A leucine at the very end of the target's chain marks one edge of the binding site, a surface of strands and loops. The target is a DUF3261 domain-containing protein from Microbulbifer: MFGRLSACLWLLLLAGCSTQPQSQPQLRPLAPLLDGEPRQLTQHIVVQYRGEQRDLIGASLLAPEQLQVSLLTPQGVSLLDIHYDGREVTAQQHLGRSRQIPPRALLADMQLVYWPLEMLQRSLPAPWQLRESRAENTRLRQLFLRGTLYTEVRYSTVDIWRADVQLEQKVLDYGLSIRNL

The starting minibinder has 63 residues, forming a leading loop and two helices: QRELGDFEFEEEDFEEAKKASKKAFRLFKKELKKAPTPEERRKLFQGYLNMLRFFLRFLRASQ

Folding the sequences together gives this model.
């Protein structure tokens, strides 16, 4: 949301809404795009939320100039298409029934999983703190907000790009199981 | 249209999705190495998605 649209949201909030723009819920800043060779990911993603489980297929292009993410049903129906150019996030949702998936939150989780630790740490202001620990064959990332565990990411191996990944968001209480196809 | 049926993902569906993605991924990877511009990469990714959708639907229809 750049420039004009932000101003419109500001005016609506000032006109008696109980919410101020600078108190918007807890959006993490997105990190810059990754340099280097373009990457492509195709993934089986299992979302666990409120006792329900849903299977998705994720397809992503990671390039220095753009990040594209598409979510599909296992039957090949498009649900969400996201484009991020390092500044703006644009998205098309193809879900009808208020099943909206928050595009910026999805990108933030993807970056938490795949971006280099130092890049994420430079992008996260206080009161966010990101920690990574390694065991012999595994990796763990823990994101804290004011000292409280906010998201935990477990990797089945130390190679981030090959690992099976379990992400648990402790505040919104959802989980993602991610496997490369 | 909005009723997509179940989002259930049986073990058999997982293996078929894996096969479909490998076919589409192989073709996309080959062409991606040749694509020097952002617009060409965007087009290739869209082509990859279309191919992936086709394979997933075809496997379901053949069952």
């Amino acid at each position: 949301m750049f420039g004009r649209l932000s101003a419109c949201l500001w005016l609506l909030l000032l006109a008696g809404c109980s919410t101020q723009p600078q108190s918007q819920p807890q959006l993490r800043p997105l990190a810059p795009l990754l340099d280097g060779e373009p990457r492509q990911l195709t993934q089986h993603i299992v979302v666990q939320y409120r006792g329900e489980q849903r299977d998705l297929i994720g397809a992503s292009l990671l390039a220095p100039e753009q990040l594209q993410v598409s979510l599909l049903t296992p039957q090949g129906v498009s649900l969400l298409d996201i484009h991020y150019d390092g500044r703006e996030v644009t998205a098309q949702q193809h879900l009808g029934r208020s099943r909206q998936i928050p595009p910026r939150a999805l990108l933030a989780d993807m970056q938490l999983v795949y971006w280099p630790l130092e890049m994420l740490q430079r992008s996260l202001p206080a009161p966010w703190q990101l920690r990574e620990s390694r065991a012999e064959n595994t990796r763990l990332r823990q994101l804290f907000l004011r000292g409280t565990l906010y998201t935990e990411v477990r990797y089945s191996t130390v190679d981030i790009w090959r690992a099976d990944v379990q992400l648990e968001q402790k505040v919104l209480d959802y989980g993602l199981s991610i496997r490369n196809l | 249209q909005r009723e997509l049926g179940d989002f259930e993902f049986e073990e058999e569906d997982f293996e078929e999705a894996k096969k479909a993605s490998k076919k589409a991924f192989r073709l996309f990877k080959k062409e991606l190495k040749k694509a020097p511009t952002p617009e060409e990469r965007r087009k290739l990714f869209q082509g990859y998605l279309n191919m992936l959708r086709f394979f997933l639907r075809f496997l379901r229809a053949s069952q």

All structures and changes in binding described here are computed, not measured. Each variant is made from, and compared with, the best design so far, called the parent sequence.

Binder loop residue E3 has no steady contact, while in helix 2, P38 meets target E65 and Q66, and R53 meets target L72 and S78. Briefly, what do E3D, P38S and R53K do to binding?

They have no appreciable predicted effect and are not kept. S38 retains the backbone hydrogen bond to target Q66, and K53 still bonds to target S78, so the replacements probably do much the same jobs.

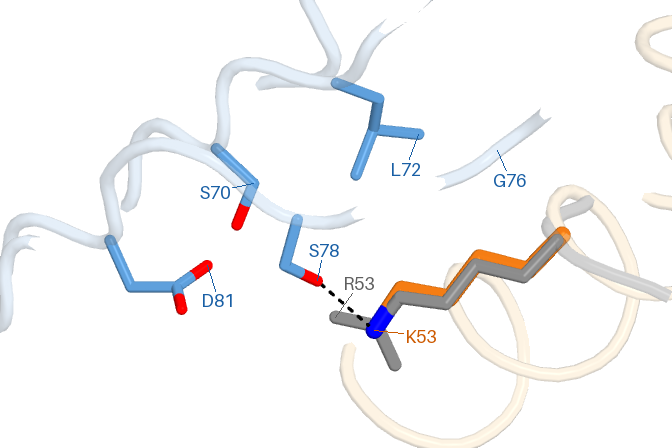
R53K is shown with the old side chain in gray, the new in orange, and target residues including L72, G76 and S78 in blue. These views use one predicted model apiece and draw its polar contacts as dashes; only those that persist from model to model count as bonds in the text.

In the binder's loop, R2 lacks a steady partner and F9 rests on target H44, D55 and P74; in helix 2, R41 forms a salt bridge with target E65. Do R2Q, F9E and R41H compromise binding?

Yes, predicted binding is weaker. E9 holds no steady contact, and H41 touches target P38 without the salt bridge. Either loss could be responsible.

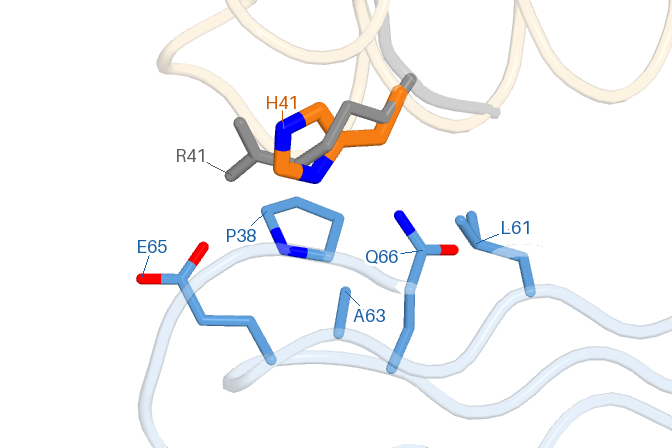
R41H is shown near target P38, L61 and E65.

Along binder helix 2, F45 covers target A59, S60, L61 and Q68, L49 meets target S70, and R57 grazes the target's Q75 to V77 loop. How do F45L, L49V and R57Y rate as modifications?

Very harmful, by prediction. The variant cannot be placed reliably on the target, so its contacts are unknown. Shrinking two neighboring hydrophobic side chains may leave the interface underfilled.

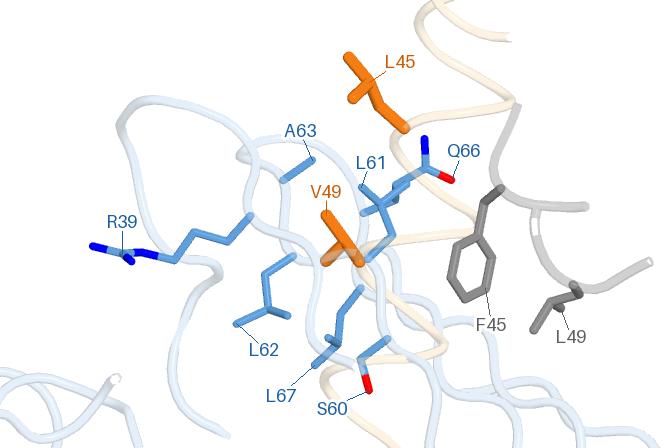
F45L and L49V are overlaid on the parent's pose near target S60, L61 and Q66.

Binder P38 contacts target E65 and Q66, and binder R41 contacts target P38 and E65. Do P38S and R41K damage binding?

They do; modelled binding suffers. The contacts do not explain why, since K41 keeps the salt bridge and S38 adds a hydrogen bond to target Q66. The earlier tolerance of P38S casts suspicion on R41K.

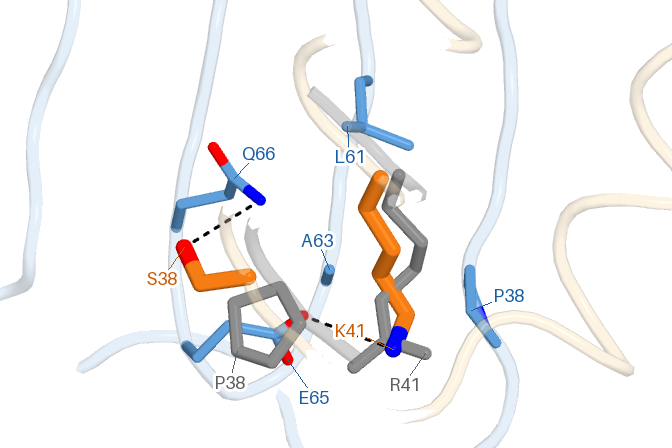
R41K and P38S are shown with target P38, E65 and Q66.

Neither G5 nor E8 in the binder's loop touches the target steadily. In short, how do G5L and E8K affect binding?

They greatly impair predicted binding, leaving no dependable model of the complex. Losing glycine's flexibility or reversing a charge might disturb the loop.

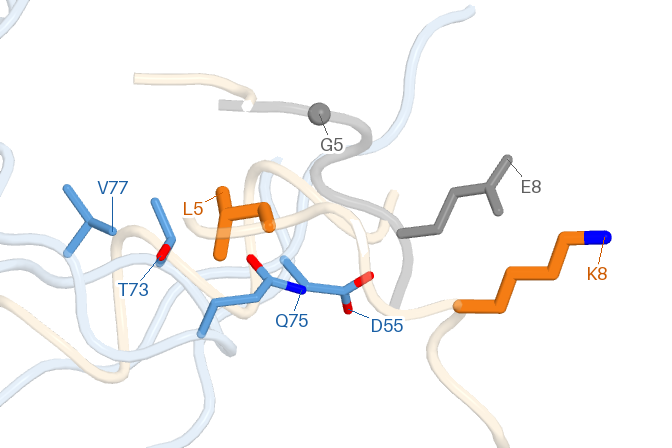
G5L and E8K are overlaid on the parent's pose near target D55, Q75 and V77.

Binder loop residue F7 brushes target D55, T73 and P74, and L56 in helix 2 rests on target G76. Do F7W and L56M compromise binding relative to the parent sequence?

Yes, computed binding declines. Yet W7 lies against target R54, D55, L56 and L79, and M56 reaches target I57 and P74. These added contacts leave the decline unexplained.

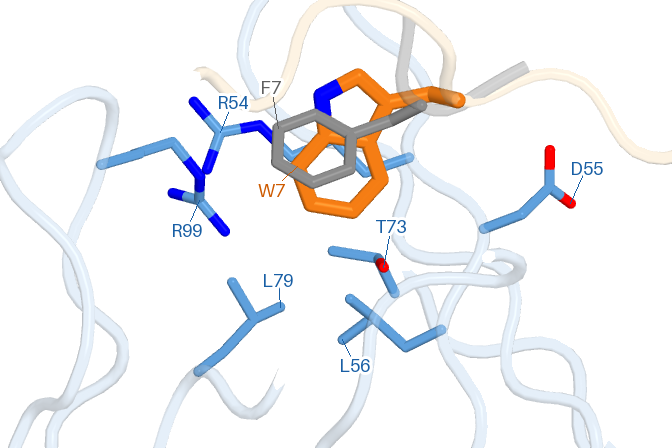
F7W is shown among target R54, D55, L56 and L79.

Binder P38 sits by target E65 and Q66, and binder L56, far along the same helix, by target G76. How would you rate P38T and L56K?

Most likely very harmful to predicted binding, with no trustworthy placement. Threonine may distort the start of the helix, or lysine may pay to shed water where leucine packed.

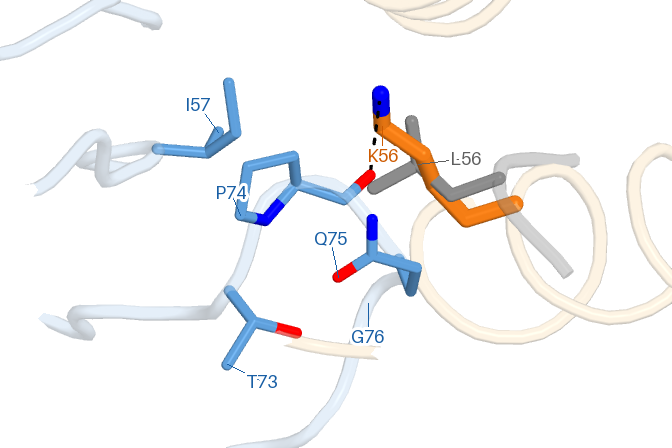
L56K is shown near target I57, P74 and G76.

Binder loop residue D6 has no steady partner; in helix 1, F25 touches target Q40, and L32 touches target P38 and L61. Do D6V, F25L and L32K damage binding?

They don't; predicted binding is about level, and the parent sequence stays. V6 grazes target Q75, L25 still meets target Q40, and K32 lets go. The contacts of binder L32 thus appear dispensable.

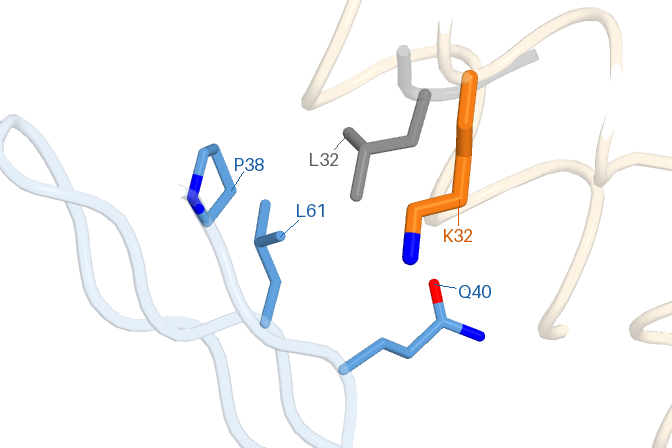
L32K is shown with target P38, Q40 and L61.

Binder R2 has no steady contact, F25 lies on target Q40, and R53 meets target L72 and S78. Briefly, what do R2E, F25K and R53K mean for binding?

They improve predicted binding, and this variant becomes the parent sequence. E2 grazes target R99, K25 hydrogen-bonds to the backbone of the target's terminal L181, and K53 keeps arginine's partners. Binder F7 also settles against target R54 and L56. Better charge matching at positions 2 and 25 may help, though neither is tested alone.

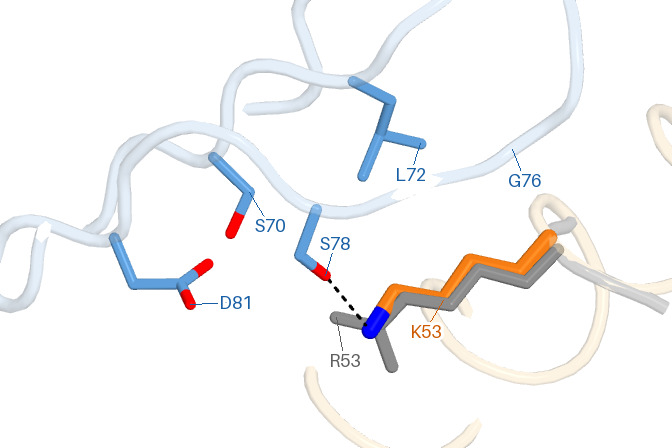
R53K is shown beside target L72, S78 and D81.

Binder G5 lightly touches target Q75, and binder L32 rests on target P38 and L61. Do G5L and L32M compromise binding?

No, they are a predicted improvement, and both are carried forward. L5 brushes target V77, M32 keeps target P38, and binder A17 gains target L181, while the loop loses backbone hydrogen bonds to target D55. This exchange offers no clear explanation. The result does suggest that E8K was the trouble in the earlier G5L variant, although the parent sequence differed.

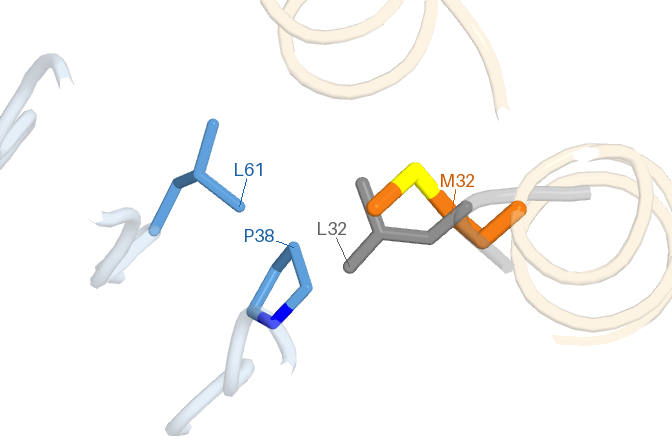
L32M is shown with target P38 and L61.

Binder F7 now lies against target R54, L56, T73 and L79, R41 pairs with target E65, and F45 covers the target strands around A59. How do F7Y, R41K and F45Y rate?

Strongly harmful in the prediction, which finds no reliable bound arrangement. A tyrosine hydroxyl may be costly to bury at either site, and R41K is already suspect.

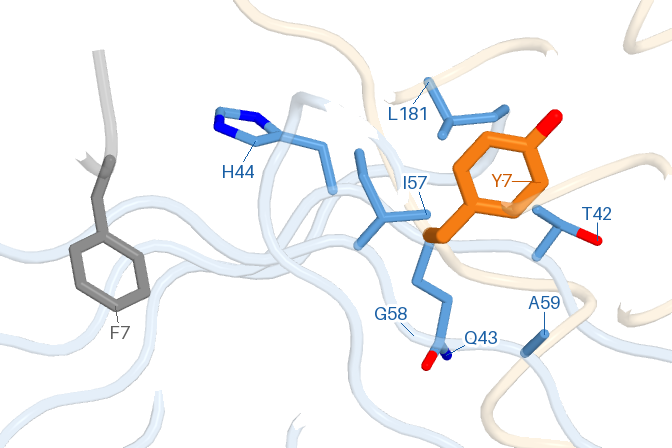
F7Y is overlaid on the parent's pose, with target T42, H44 and I57 drawn.

Binder F9 contacts target H44, D55 and P74, and binder P38 contacts target E65 and Q66. Do F9V and P38S damage binding?

They do; predicted binding suffers badly. V9 no longer reaches target H44, and binder F7 loses target L56, while S38 preserves proline's contacts. The missing ring is the likelier cause, consistent with the F9E variant.

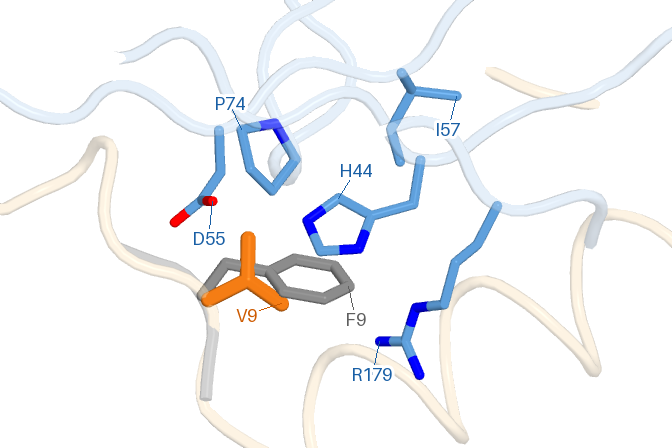
F9V is shown with target H44, D55 and P74.

Binder F7 occupies the target patch around R54 and L56, and F14 in helix 1 presses on target H44, R179 and L181. In brief, what becomes of binding with F7Q and F14A?

It is predicted to fall sharply. Neither new residue holds a steady contact, and binder E11 loses its salt bridge to target R179. Removing both rings probably sacrifices much buried nonpolar surface.

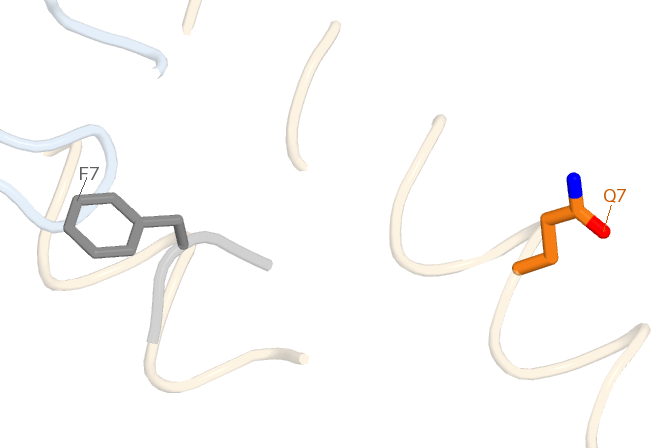
F7Q is shown with the parent binder overlaid on the variant's pose.

The backbone of binder E8 hydrogen-bonds to target Q75, F14 sits by target H44, R179 and L181, and L52 in helix 2 meets target L72. Do E8D, F14L and L52K compromise binding?

Yes, severely by prediction, and the binder's position becomes uncertain. A charge against target L72 or the loss of the ring at position 14 could account for it.

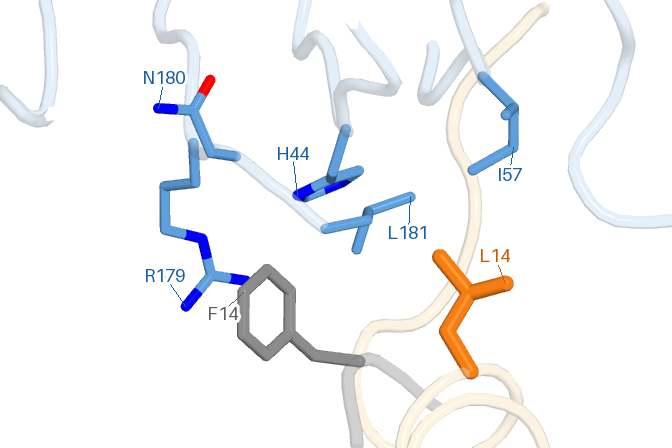
F14L is overlaid on the parent's pose near target H44, R179 and L181.

Binder L5 skims target V77, and K18 in helix 1 leans on target L181. How do L5F and K18H rate as modifications?

Very harmful to expected binding. F5 moves against target R54 and L95, H18 keeps target L181, and binder E11 loses its salt bridge to target R179. The larger side chain may pull the loop out of place, but neither substitution is isolated.

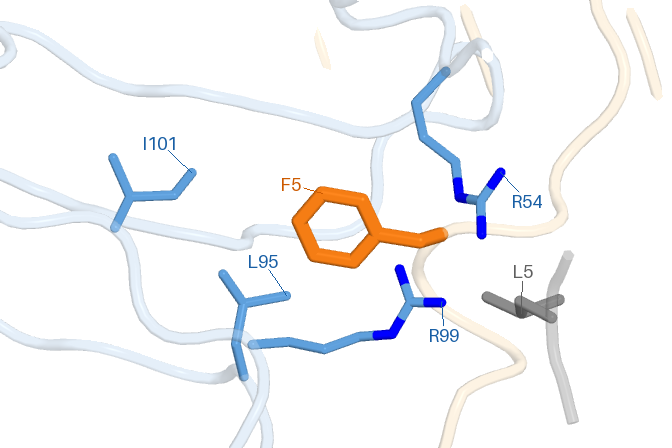
L5F is shown near target R54, L95 and R99, with the parent binder overlaid on the variant's pose.

The best design carries R2E, G5L, F25K, L32M and R53K, and is predicted to bind far better than the start: QEELLDFEFEEEDFEEAKKASKKAKRLFKKEMKKAPTPEERRKLFQGYLNMLKFFLRFLRASQ

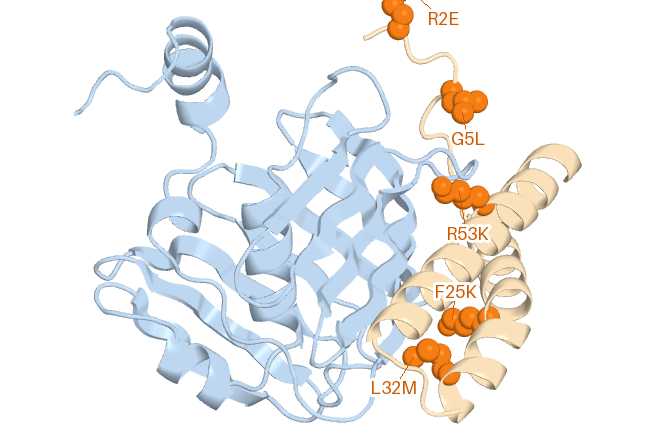
The whole complex shows the target in pale blue and the binder in pale orange, with side chains that differ from the start as orange spheres.

The predictions favor a binder that spreads phenylalanines across this target: F7 by target R54 and L56, F9 and F14 around target H44, and F45 over target A59 to L61. They also favor binder leucines at 49, 52 and 56 near target S70, L72 and G76. Around this nonpolar core, binder R41 and E11 pair with target E65 and R179, and either lysine or arginine at 53 bonds to target S78. Binder positions 25 and 32 accept more varied chemistry.

Because the substitutions come in groups, each preference is an inference. With that caution, the predictions argue against shrinking the interface phenylalanines or making them polar, placing lysine at 8, 52 or 56, and replacing R41. Bulkier loop residues at 5 or 7 also deserve care, since more contacts need not mean stronger predicted binding.